# Notebook: a nanobody against a GmrSD C-terminal domain-containing protein

The chemical problem here was a mixed surface. The target patch combined many acidic side chains with a few greasy and aromatic ones, and it exposed backbone between a helix and a loop. A binder had to bury nonpolar surface without leaving its own charges facing like charges. The target was a GmrSD restriction endonucleases C-terminal domain-containing protein from Pseudomonadota, possibly one domain of it. The binder was a nanobody, numbered sequentially along the chain shown, not by an antibody scheme.

Everything reported below, structures and effects alike, was computed by a structural model; it is plausible but has not been tested by measurement.

Target sequence: MPYLRTDYHHWIDEDHDCQNTRQEVLISESLEPVDLDQKGCKVIGGKWYDPYTDRYFSDPFELDIDHFIPLKHAHLSGADKWSKAKKISFANDLKNPHTLIAVSKSANRSKSDKSITEWLPQNQEYHCQYIKNWLEVKQNWQLSVSDSEANFVKKELEKCND

Starting binder sequence: EVQLVESGGGLVQAGESLRLSCAASGSISNFHGMGWYRQPPGKQREGVAAILSDGSISYAESVKGRFAISKANAKNTVYLQMNSLRPEDTAVYYCKVVTPSGNYWGQGTQVTVSS

Co-folded model of the target and the binder:
Amino acid sequence: MPYLRTDYHHWIDEDHDCQNTRQEVLISESLEPVDLDQKGCKVIGGKWYDPYTDRYFSDPFELDIDHFIPLKHAHLSGADKWSKAKKISFANDLKNPHTLIAVSKSANRSKSDKSITEWLPQNQEYHCQYIKNWLEVKQNWQLSVSDSEANFVKKELEKCND
Amino acid sequence: EVQLVESGGGLVQAGESLRLSCAASGSISNFHGMGWYRQPPGKQREGVAAILSDGSISYAESVKGRFAISKANAKNTVYLQMNSLRPEDTAVYYCKVVTPSGNYWGQGTQVTVSS
């Protein structure tokens, strides 16, 4: 199946409370209680720590919600066989703790659709957790880990806390 | 990796107080932020109170003047003092910390306020 980003529709309002997936990630990840618009639907202020760059942000416009496993990488790792409904569920997954993350737009653009063997975050203190989260999200969604990914992860994790 | 354990929840009557504790498995002096969230029945999780690394403290408007967040670095513990509790404060309360390596959540503690 060819990769079509539109098969992974996001952001949806899963529980119909006017707060779509993006807003719910921003609310849960803000370091402090967020400011909402008058209708209570959109986040207009808060405080976010971007672990990719080790920087703070107060304006939600400066942030993207990153798919920790990029959608195209997931597609190439077994999501190509999923129903459209399962693809949408992955793209909007609020149930698993690391599938979605609020990060700076610049870091998200640098990461793009790259594998863990092609890109690691600028913040080296986050490398070990990034690698663990990569594996955790793939395990949660039963996505395949290539031989090159497995070798890379094994070597990098030997350097972490051991 | 940081593990968080909340305690201090329970059933109380409106107007009473509770003190929640969140014990961390490591030093909390280098966290970027620490805070409390709550999830009321049938609603989304919402922020309640936070302490940032620069010492600044913030509260949700609905709890200002009633709740107080504090930390004890020597005990690796964050506290939430909840005074003048109301039935609408009923929720599962979660502790969260933000570190350079990521965000960590506790398992939550139930607070139920009866009228």
């Amino acid at each position: 199946m060819p990769y079509l980003r539109t098969d992974y529709h996001h952001w949806i309002d899963e529980d119909h409370d006017c707060q779509n997936t993006r807003q719910e990630v921003l609310i849960s990840e803000s370091l402090e209680p967020v400011d909402l618009d008058q209708k209570g639907c959109k986040v207009i202020g808060g405080k976010w720590y971007d672990p990719y760059t080790d920087r703070y942000f107060s304006d939600p416009f400066e942030l993207d919600i990153d798919h920790f496993i990029p959608l195209k990488h997931a597609h190439l790792s077994g999501a190509d066989k999923w129903s459209k409904a399962k693809k949408i569920s992955f793209a909007n997954d609020l149930k698993n703790p690391h599938t979605l993350i609020a990060v700076s737009k610049s870091a998200n653009r640098s990461k793009s659709d790259k594998s863990i063997t092609e890109w690691l975050p600028q913040n080296q203190e986050y490398h070990c957790q990034y690698i663990k989260n990569w594996l955790e999200v793939k395990q949660n969604w039963q996505l395949s880990v290539s031989d090159s990914e497995a070798n890379f992860v094994k070597k990098e994790l030997e350097k972490c806390n051991d | 990796e940081v593990q968080l354990v909340e305690s201090g929840g329970g059933l109380v009557q409106a107007g009473e107080s509770l003190r929640l504790s969140c014990a961390a498995s490591g030093s909390i002096s280098n966290f970027h932020g620490m805070g409390w969230y709550r999830q009321p029945p049938g609603k989304q999780r919402e922020g309640v109170a936070a302490i940032l690394s620069d010492g600044s403290i913030s509260y949700a408007e609905s709890v200002k003047g009633r709740f107080a967040i504090s930390k004890a670095n020597a005990k690796n513990t964050v506290y939430l003092q909840m005074n003048s509790l109301r039935p609408e404060d009923t929720a599962v309360y979660y502790c969260k910390v933000v570190t350079p390596s990521g965000n960590y959540w506790g398992q939550g503690t139930q607070v139920t306020v009866s009228s």

In the starting model, binder K96 (CDR3) hydrogen-bonded through its side chain to the backbone of target S28 and E29. Binder H32 (CDR1) engaged target Y49 and Y56, L52 (CDR2) lay on L31, and V98 (CDR3) covered L31 and Y49. From the framework, Y37 and Q44 reached S28, S30, D15 and E24. This was the first running best.

## 1. S101->F

The mutation replaced a small polar serine in CDR3 with a large aromatic ring. S101 had only grazed target E125, Y126 and Q129.

With S101->F, binding was predicted to hold steady, and the running best was kept. F101 now rested against Q129, and L52 also touched E32, but A50 lost its own contact with E32. The extra contact may have been offset by that loss, though the model does not settle it.

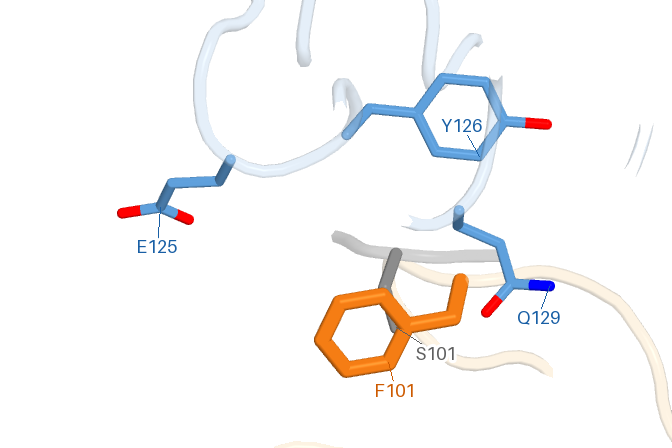
Close-up of S101->F with target E125, Y126 and Q129 drawn; the old side chain is gray, the new one orange and the target's residues blue. The close-ups each come from a single predicted structure, whose polar contacts are dashed; the text counts only contacts that most of the models share.

## 2. G33->L and G102->L

This mutant changed two glycines to leucine, one in CDR1 and one in CDR3. G33 had lightly touched target L31, and G102 had lightly touched Y126.

Glycine-to-leucine changes in CDR1 and CDR3 of the binder: together, predicted to weaken binding to the target severely. The running best stayed. Neither leucine was placed with confidence. Added bulk where there had been no side chain is a likely cause, but the pair cannot show which position did the harm.

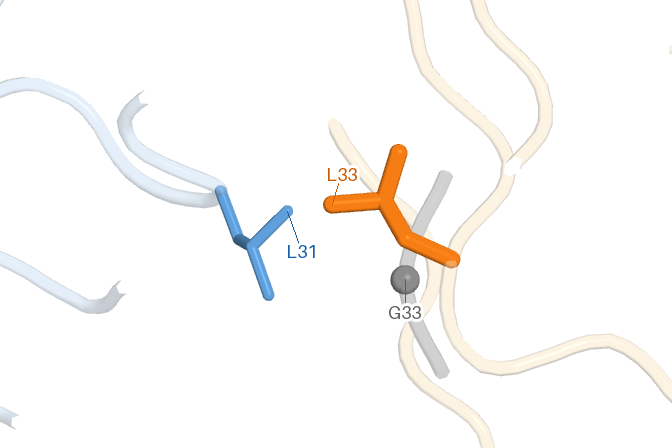
Close-up of G33->L with target L31 drawn.

## 3. S58->N

S58, in CDR2, sat against target E32. The mutation kept the side chain polar and uncharged but made it larger, swapping a hydroxyl for an amide.

Predicted affinity class for S58->N: unaltered, so the mutation was not carried forward. N58 kept the contact with E32, and no other contact shifted. A neutral polar group seemingly did the same job at either size.

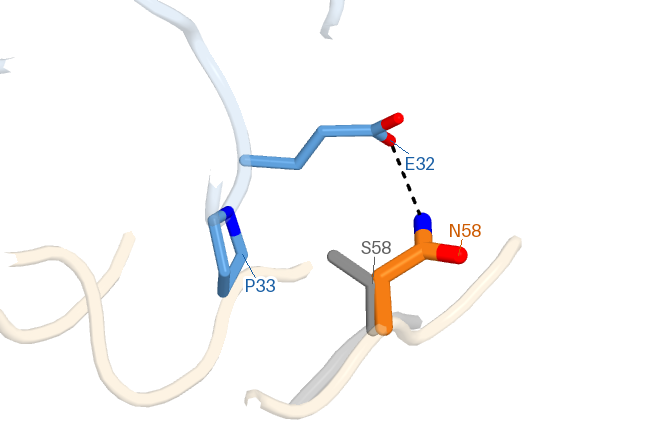
Close-up of S58->N with target E32 and P33 drawn.

## 4. A50->T

A50, also in CDR2, packed its small methyl group on target E32. Threonine added a hydroxyl and a little bulk.

Seemingly, the A50->T mutant's predicted affinity for the target was the same as that of the running best, which remained in place. The T50 side chain hydrogen-bonded to the backbone of L31 and packed on both L31 and E32. Q44 gained a hydrogen bond to E24 and L52 reached K47, while Y37 no longer packed on S28. The gains looked better on paper than the prediction did; the lost Y37 contact may account for part of the gap.

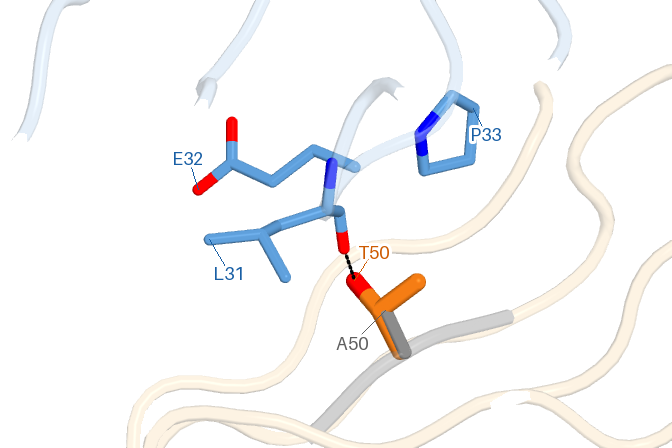
Close-up of A50->T with target L31, E32 and P33 drawn.

## 5. S101->L and N103->I

Two polar CDR3 residues became aliphatic. S101 still only skimmed E125, Y126 and Q129 of the target, and N103 had no steady target contact at all.

Predicted binding of this binder to the target, given S101->L with N103->I, rose sharply. The double mutant became the running best. L101 packed on Q129, and I103 packed on E29. The Y37 side chain added a hydrogen bond to the backbone of I27, and L52 gained K47, while A60 let go of P33. Extra nonpolar contact from CDR3 is the likely reason, but the two mutations arrived together and their shares are unknown.

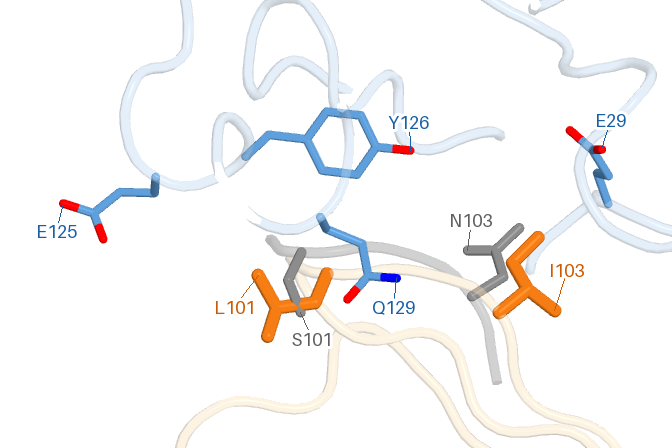
Close-up of S101->L and N103->I with target E29, E125, Y126 and Q129 drawn.

## 6. K96->H and Y104->R

In the running best, the K96 side chain hydrogen-bonded to the backbone of target S28 and S30. Y104, nearby in CDR3, made no steady target contact. The mutant shortened the first side chain to histidine and gave the second a positive charge.

With K96->H and Y104->R, binding was predicted to weaken greatly, and the running best stood. H96 merely brushed S30, R104 still found no steady partner, and A60 regained P33. Loss of the lysine's hydrogen bonds is the more visible change, though a contribution from Y104->R cannot be excluded.

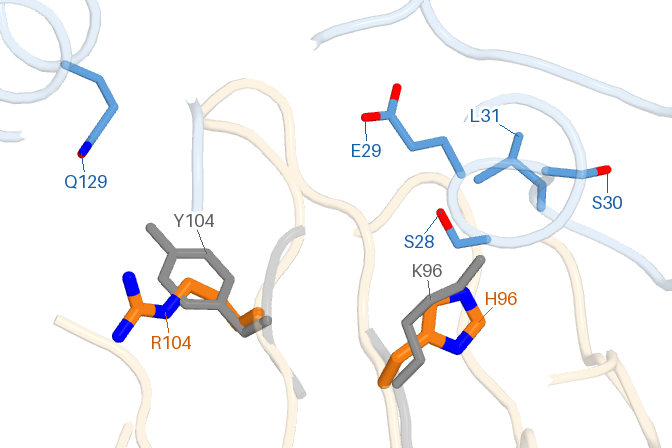
Close-up of K96->H and Y104->R with target S28, E29, S30, L31 and Q129 drawn.

## 7. L52->F

L52, in CDR2, packed on target L31 and K47. Phenylalanine kept the position nonpolar but made it bulkier and aromatic.

A leucine-to-phenylalanine change in CDR2 of the binder: predicted to weaken binding to the target by a wide margin. It was set aside. The model gave F52 no dependable placement. Since both residues are hydrophobic, size or shape is the likelier problem than polarity.

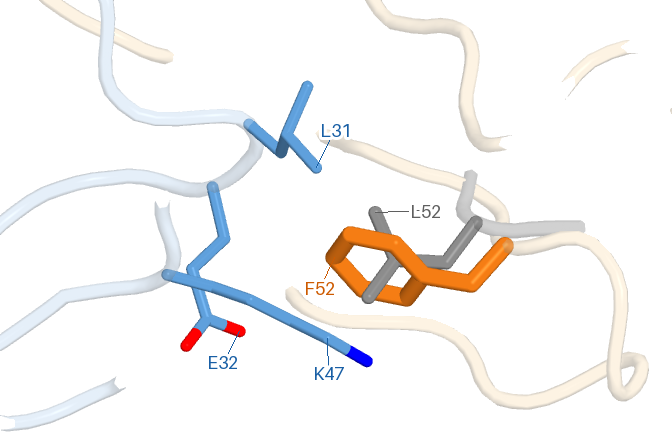
Close-up of L52->F with target L31, E32 and K47 drawn.

## 8. S58->A

This mutation returned to S58, against target E32, and removed its hydroxyl, leaving only a methyl group.

Predicted affinity class for S58->A: unaltered, and the running best did not change. A58 still packed on E32. Along with the earlier asparagine mutant, this suggests that the hydroxyl was not essential.

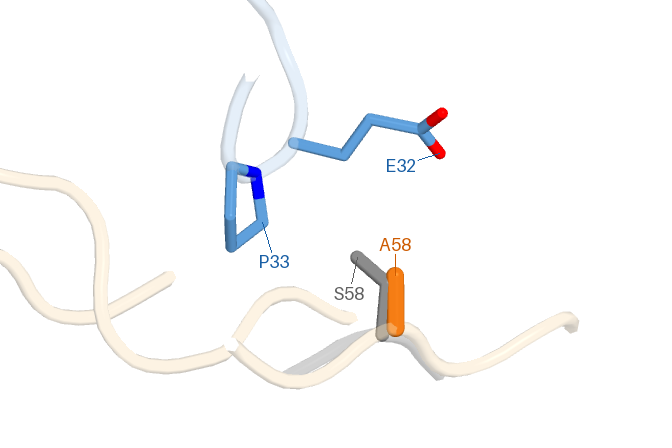
Close-up of S58->A with target E32 and P33 drawn.

## 9. V98->Q

V98, in CDR3, packed on target L31. Glutamine exchanged its branched nonpolar side chain for a longer one ending in an amide.

Seemingly, the V98->Q mutant's predicted affinity for the target was higher than that of the running best, and it took over that role. Q98 kept the packing on L31, and the Y37 side chain gained a hydrogen bond to the backbone of S28. Q98 itself made no new kind of contact, so the contacts only partly explain the gain.

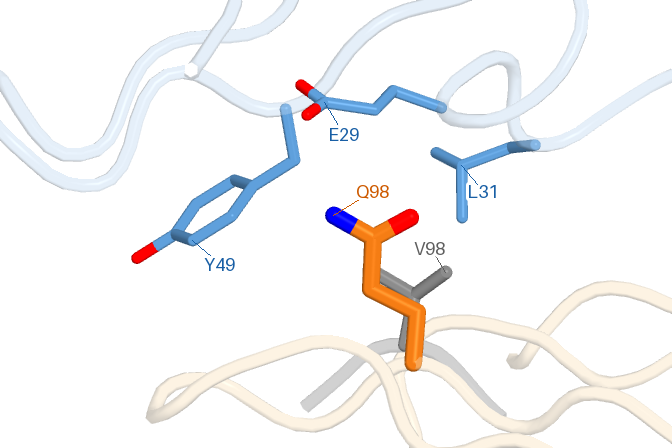
Close-up of V98->Q with target E29, L31 and Y49 drawn.

## 10. G33->L and L101->T

The CDR1 leucine was tried again, now paired with a change at L101, which packed on target Q129. Threonine there is shorter and more polar. G33 still made only a light touch on L31.

Predicted binding of this binder to the target, given G33->L with L101->T, dropped severely, and the running best was retained. Neither new side chain had a trustworthy position. Bulk at 33 and lost nonpolar surface at 101 are both possible causes, and this mutant does not separate them.

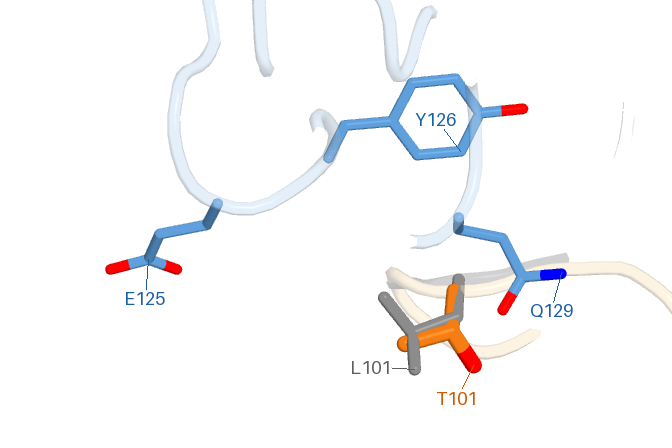
Close-up of L101->T, laid onto the earlier design's pose, with target E125, Y126 and Q129 drawn.

## 11. H32->L

H32, in CDR1, packed on target Y49 and Y56 and hydrogen-bonded to Y56. Leucine could not keep that hydrogen bond, but offered a fully nonpolar side chain.

With H32->L, binding was predicted to improve, and the mutant became the running best. L32 packed on Y49 alone, joined there by P100, while Q44 lost its packing on D17. Nonpolar contact with the tyrosine ring probably outweighed the lost hydrogen bond.

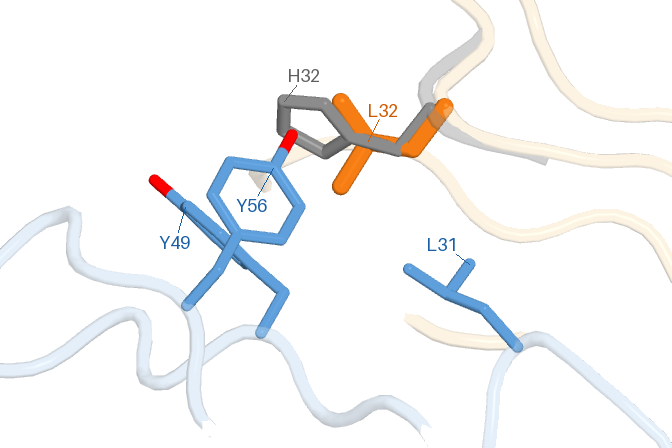
Close-up of H32->L with target L31, Y49 and Y56 drawn.

## 12. K96->F

K96 again held the backbone of target S28 and S30 through side-chain hydrogen bonds. Phenylalanine removed both the positive charge and any ability to form them.

A lysine-to-phenylalanine change in CDR3 of the binder: predicted to weaken binding to the target drastically. The running best was unchanged. F96 could not be positioned reliably, and the missing polar group is the simplest explanation.

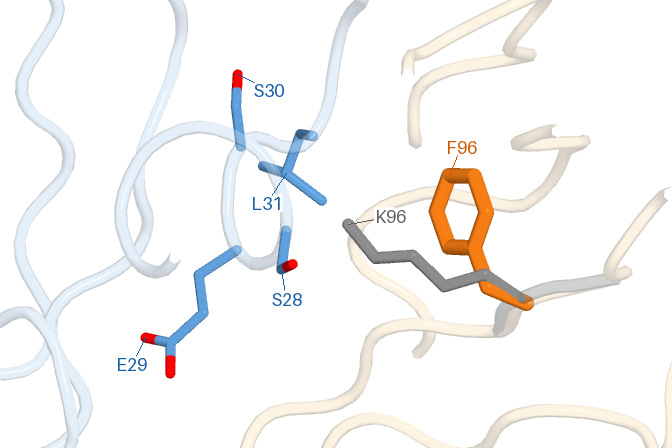
Close-up of K96->F, laid onto the earlier design's pose, with target S28, E29, S30 and L31 drawn.

## 13. I103->D

I103, in CDR3, packed on target E29. Aspartate put a negative charge in place of a nonpolar side chain.

Predicted affinity class for I103->D: severely compromised, and the mutation was dropped. D103 had no settled position in the model. Repulsion between its charge and that of E29 likely contributed, along with the lost nonpolar surface.

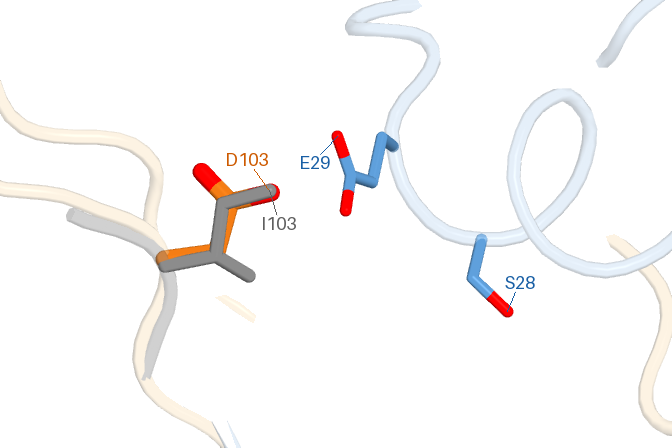
Close-up of I103->D, laid onto the earlier design's pose, with target S28 and E29 drawn.

## 14. P100->K

P100, in CDR3, packed on target Y49. Lysine brought a long, flexible, positively charged side chain to a target rich in acids.

Seemingly, the P100->K mutant's predicted affinity for the target was the same as that of the running best, which was kept. K100 still packed on Y49 and added a salt bridge with D54. The new charge pair may have paid little because such groups must give up water to meet.

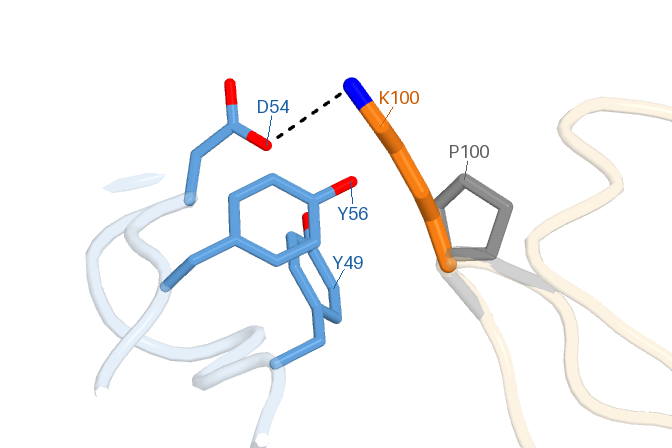
Close-up of P100->K with target Y49, D54 and Y56 drawn.

## 15. K96->Y

This mutation placed an aromatic ring with a hydroxyl at K96, where the lysine side chain bonded to the backbone of target S28 and S30. Unlike phenylalanine, tyrosine can hydrogen-bond.

Predicted binding of this binder to the target, given K96->Y, fell steeply, leaving the running best as it was. Y96 had no reliable pose. A hydroxyl on a rigid ring apparently could not stand in for lysine's flexible, charged chain.

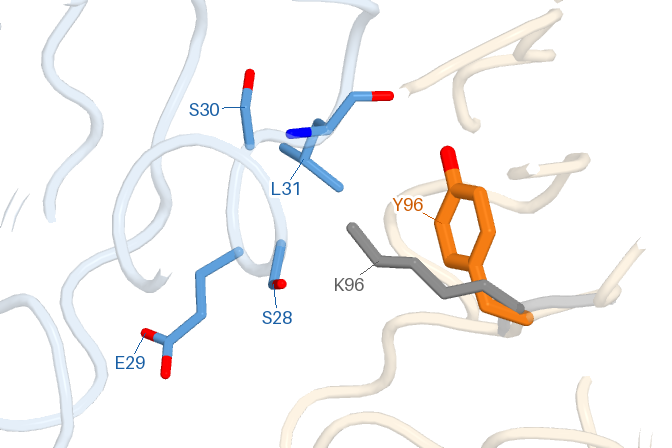
Close-up of K96->Y, laid onto the earlier design's pose, with target S28, E29, S30 and L31 drawn.

## 16. Q98->H and P100->K

Here the P100 lysine returned alongside a change at Q98, which packed on target L31. Histidine replaced the flexible amide with an aromatic ring; P100 began, as before, against Y49.

With Q98->H and P100->K, binding was predicted to hold steady, and neither mutation was adopted. H98 kept L31, K100 kept Y49 and again formed the salt bridge with D54, and L32 also reached L31. As with the lysine alone, added contacts brought no predicted gain.

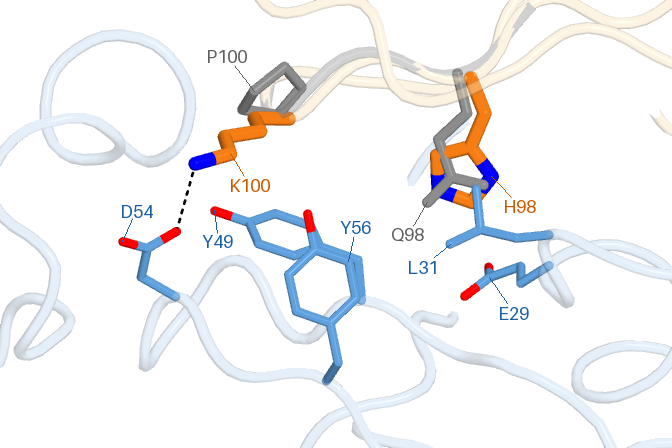
Close-up of P100->K and Q98->H with target E29, L31, Y49, D54 and Y56 drawn.

## 17. S58->D

S58 now made only slight contact with target E32 and P33. Aspartate was close in size to the asparagine tried earlier, but negatively charged.

A serine-to-aspartate change in CDR2 of the binder: predicted to weaken binding to the target heavily. The running best remained. D58 was not confidently placed. Because neutral asparagine and alanine had both been tolerated in an earlier background, repulsion from E32 is the likely reason.

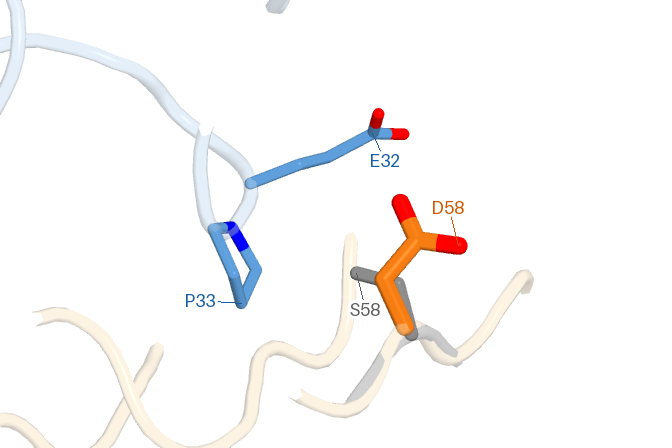
Close-up of S58->D, laid onto the earlier design's pose, with target E32 and P33 drawn.

## The final design and what this target wants

The overall best was the H32->L mutant, which also carried S101->L, N103->I and V98->Q. Its predicted binding was far better than the starting design's, with a confidently modelled interface.

Final binder sequence: EVQLVESGGGLVQAGESLRLSCAASGSISNFLGMGWYRQPPGKQREGVAAILSDGSISYAESVKGRFAISKANAKNTVYLQMNSLRPEDTAVYYCKVQTPLGIYWGQGTQVTVSS

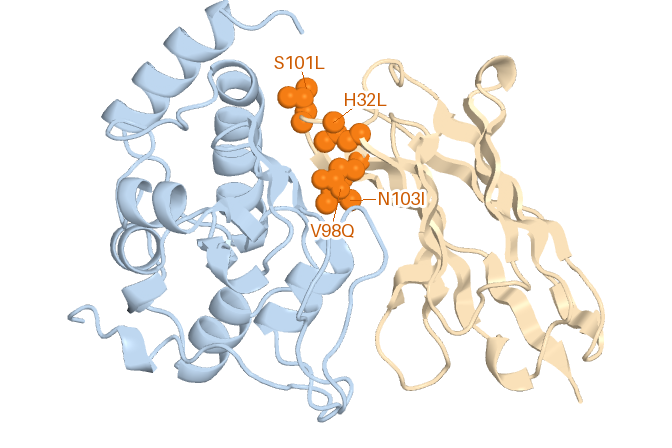
The whole final complex, with the target pale blue, the binder pale orange and the side chains that differ from the start as orange spheres.

The predictions favored a lysine at 96, whose side chain held the backbone of target S28 and S30; phenylalanine and tyrosine each failed there alone, and histidine failed alongside another mutation. They favored leucine at 52, against L31, E32 and K47, over the bulkier phenylalanine. At 32, leucine on Y49 was preferred to histidine.

In CDR3, aliphatic side chains at 101 and 103 were favored as a pair, against Q129 and E29. Aspartate at 103 was clearly disfavored; the case against threonine at 101 is weaker, because it was tested only with G33->L. Position 98 favored glutamine over valine on L31, with histidine seemingly tolerated. Position 100 accepted proline or lysine on Y49, and the salt bridge to D54 earned no predicted advantage.

Near E32, position 58 needed only a small neutral residue, and alanine or threonine served equally at 50. The predictions advise against negative charge facing E29 or E32. They also urge caution about leucine at glycine 33, which appeared in two failed pairs but was never tested alone.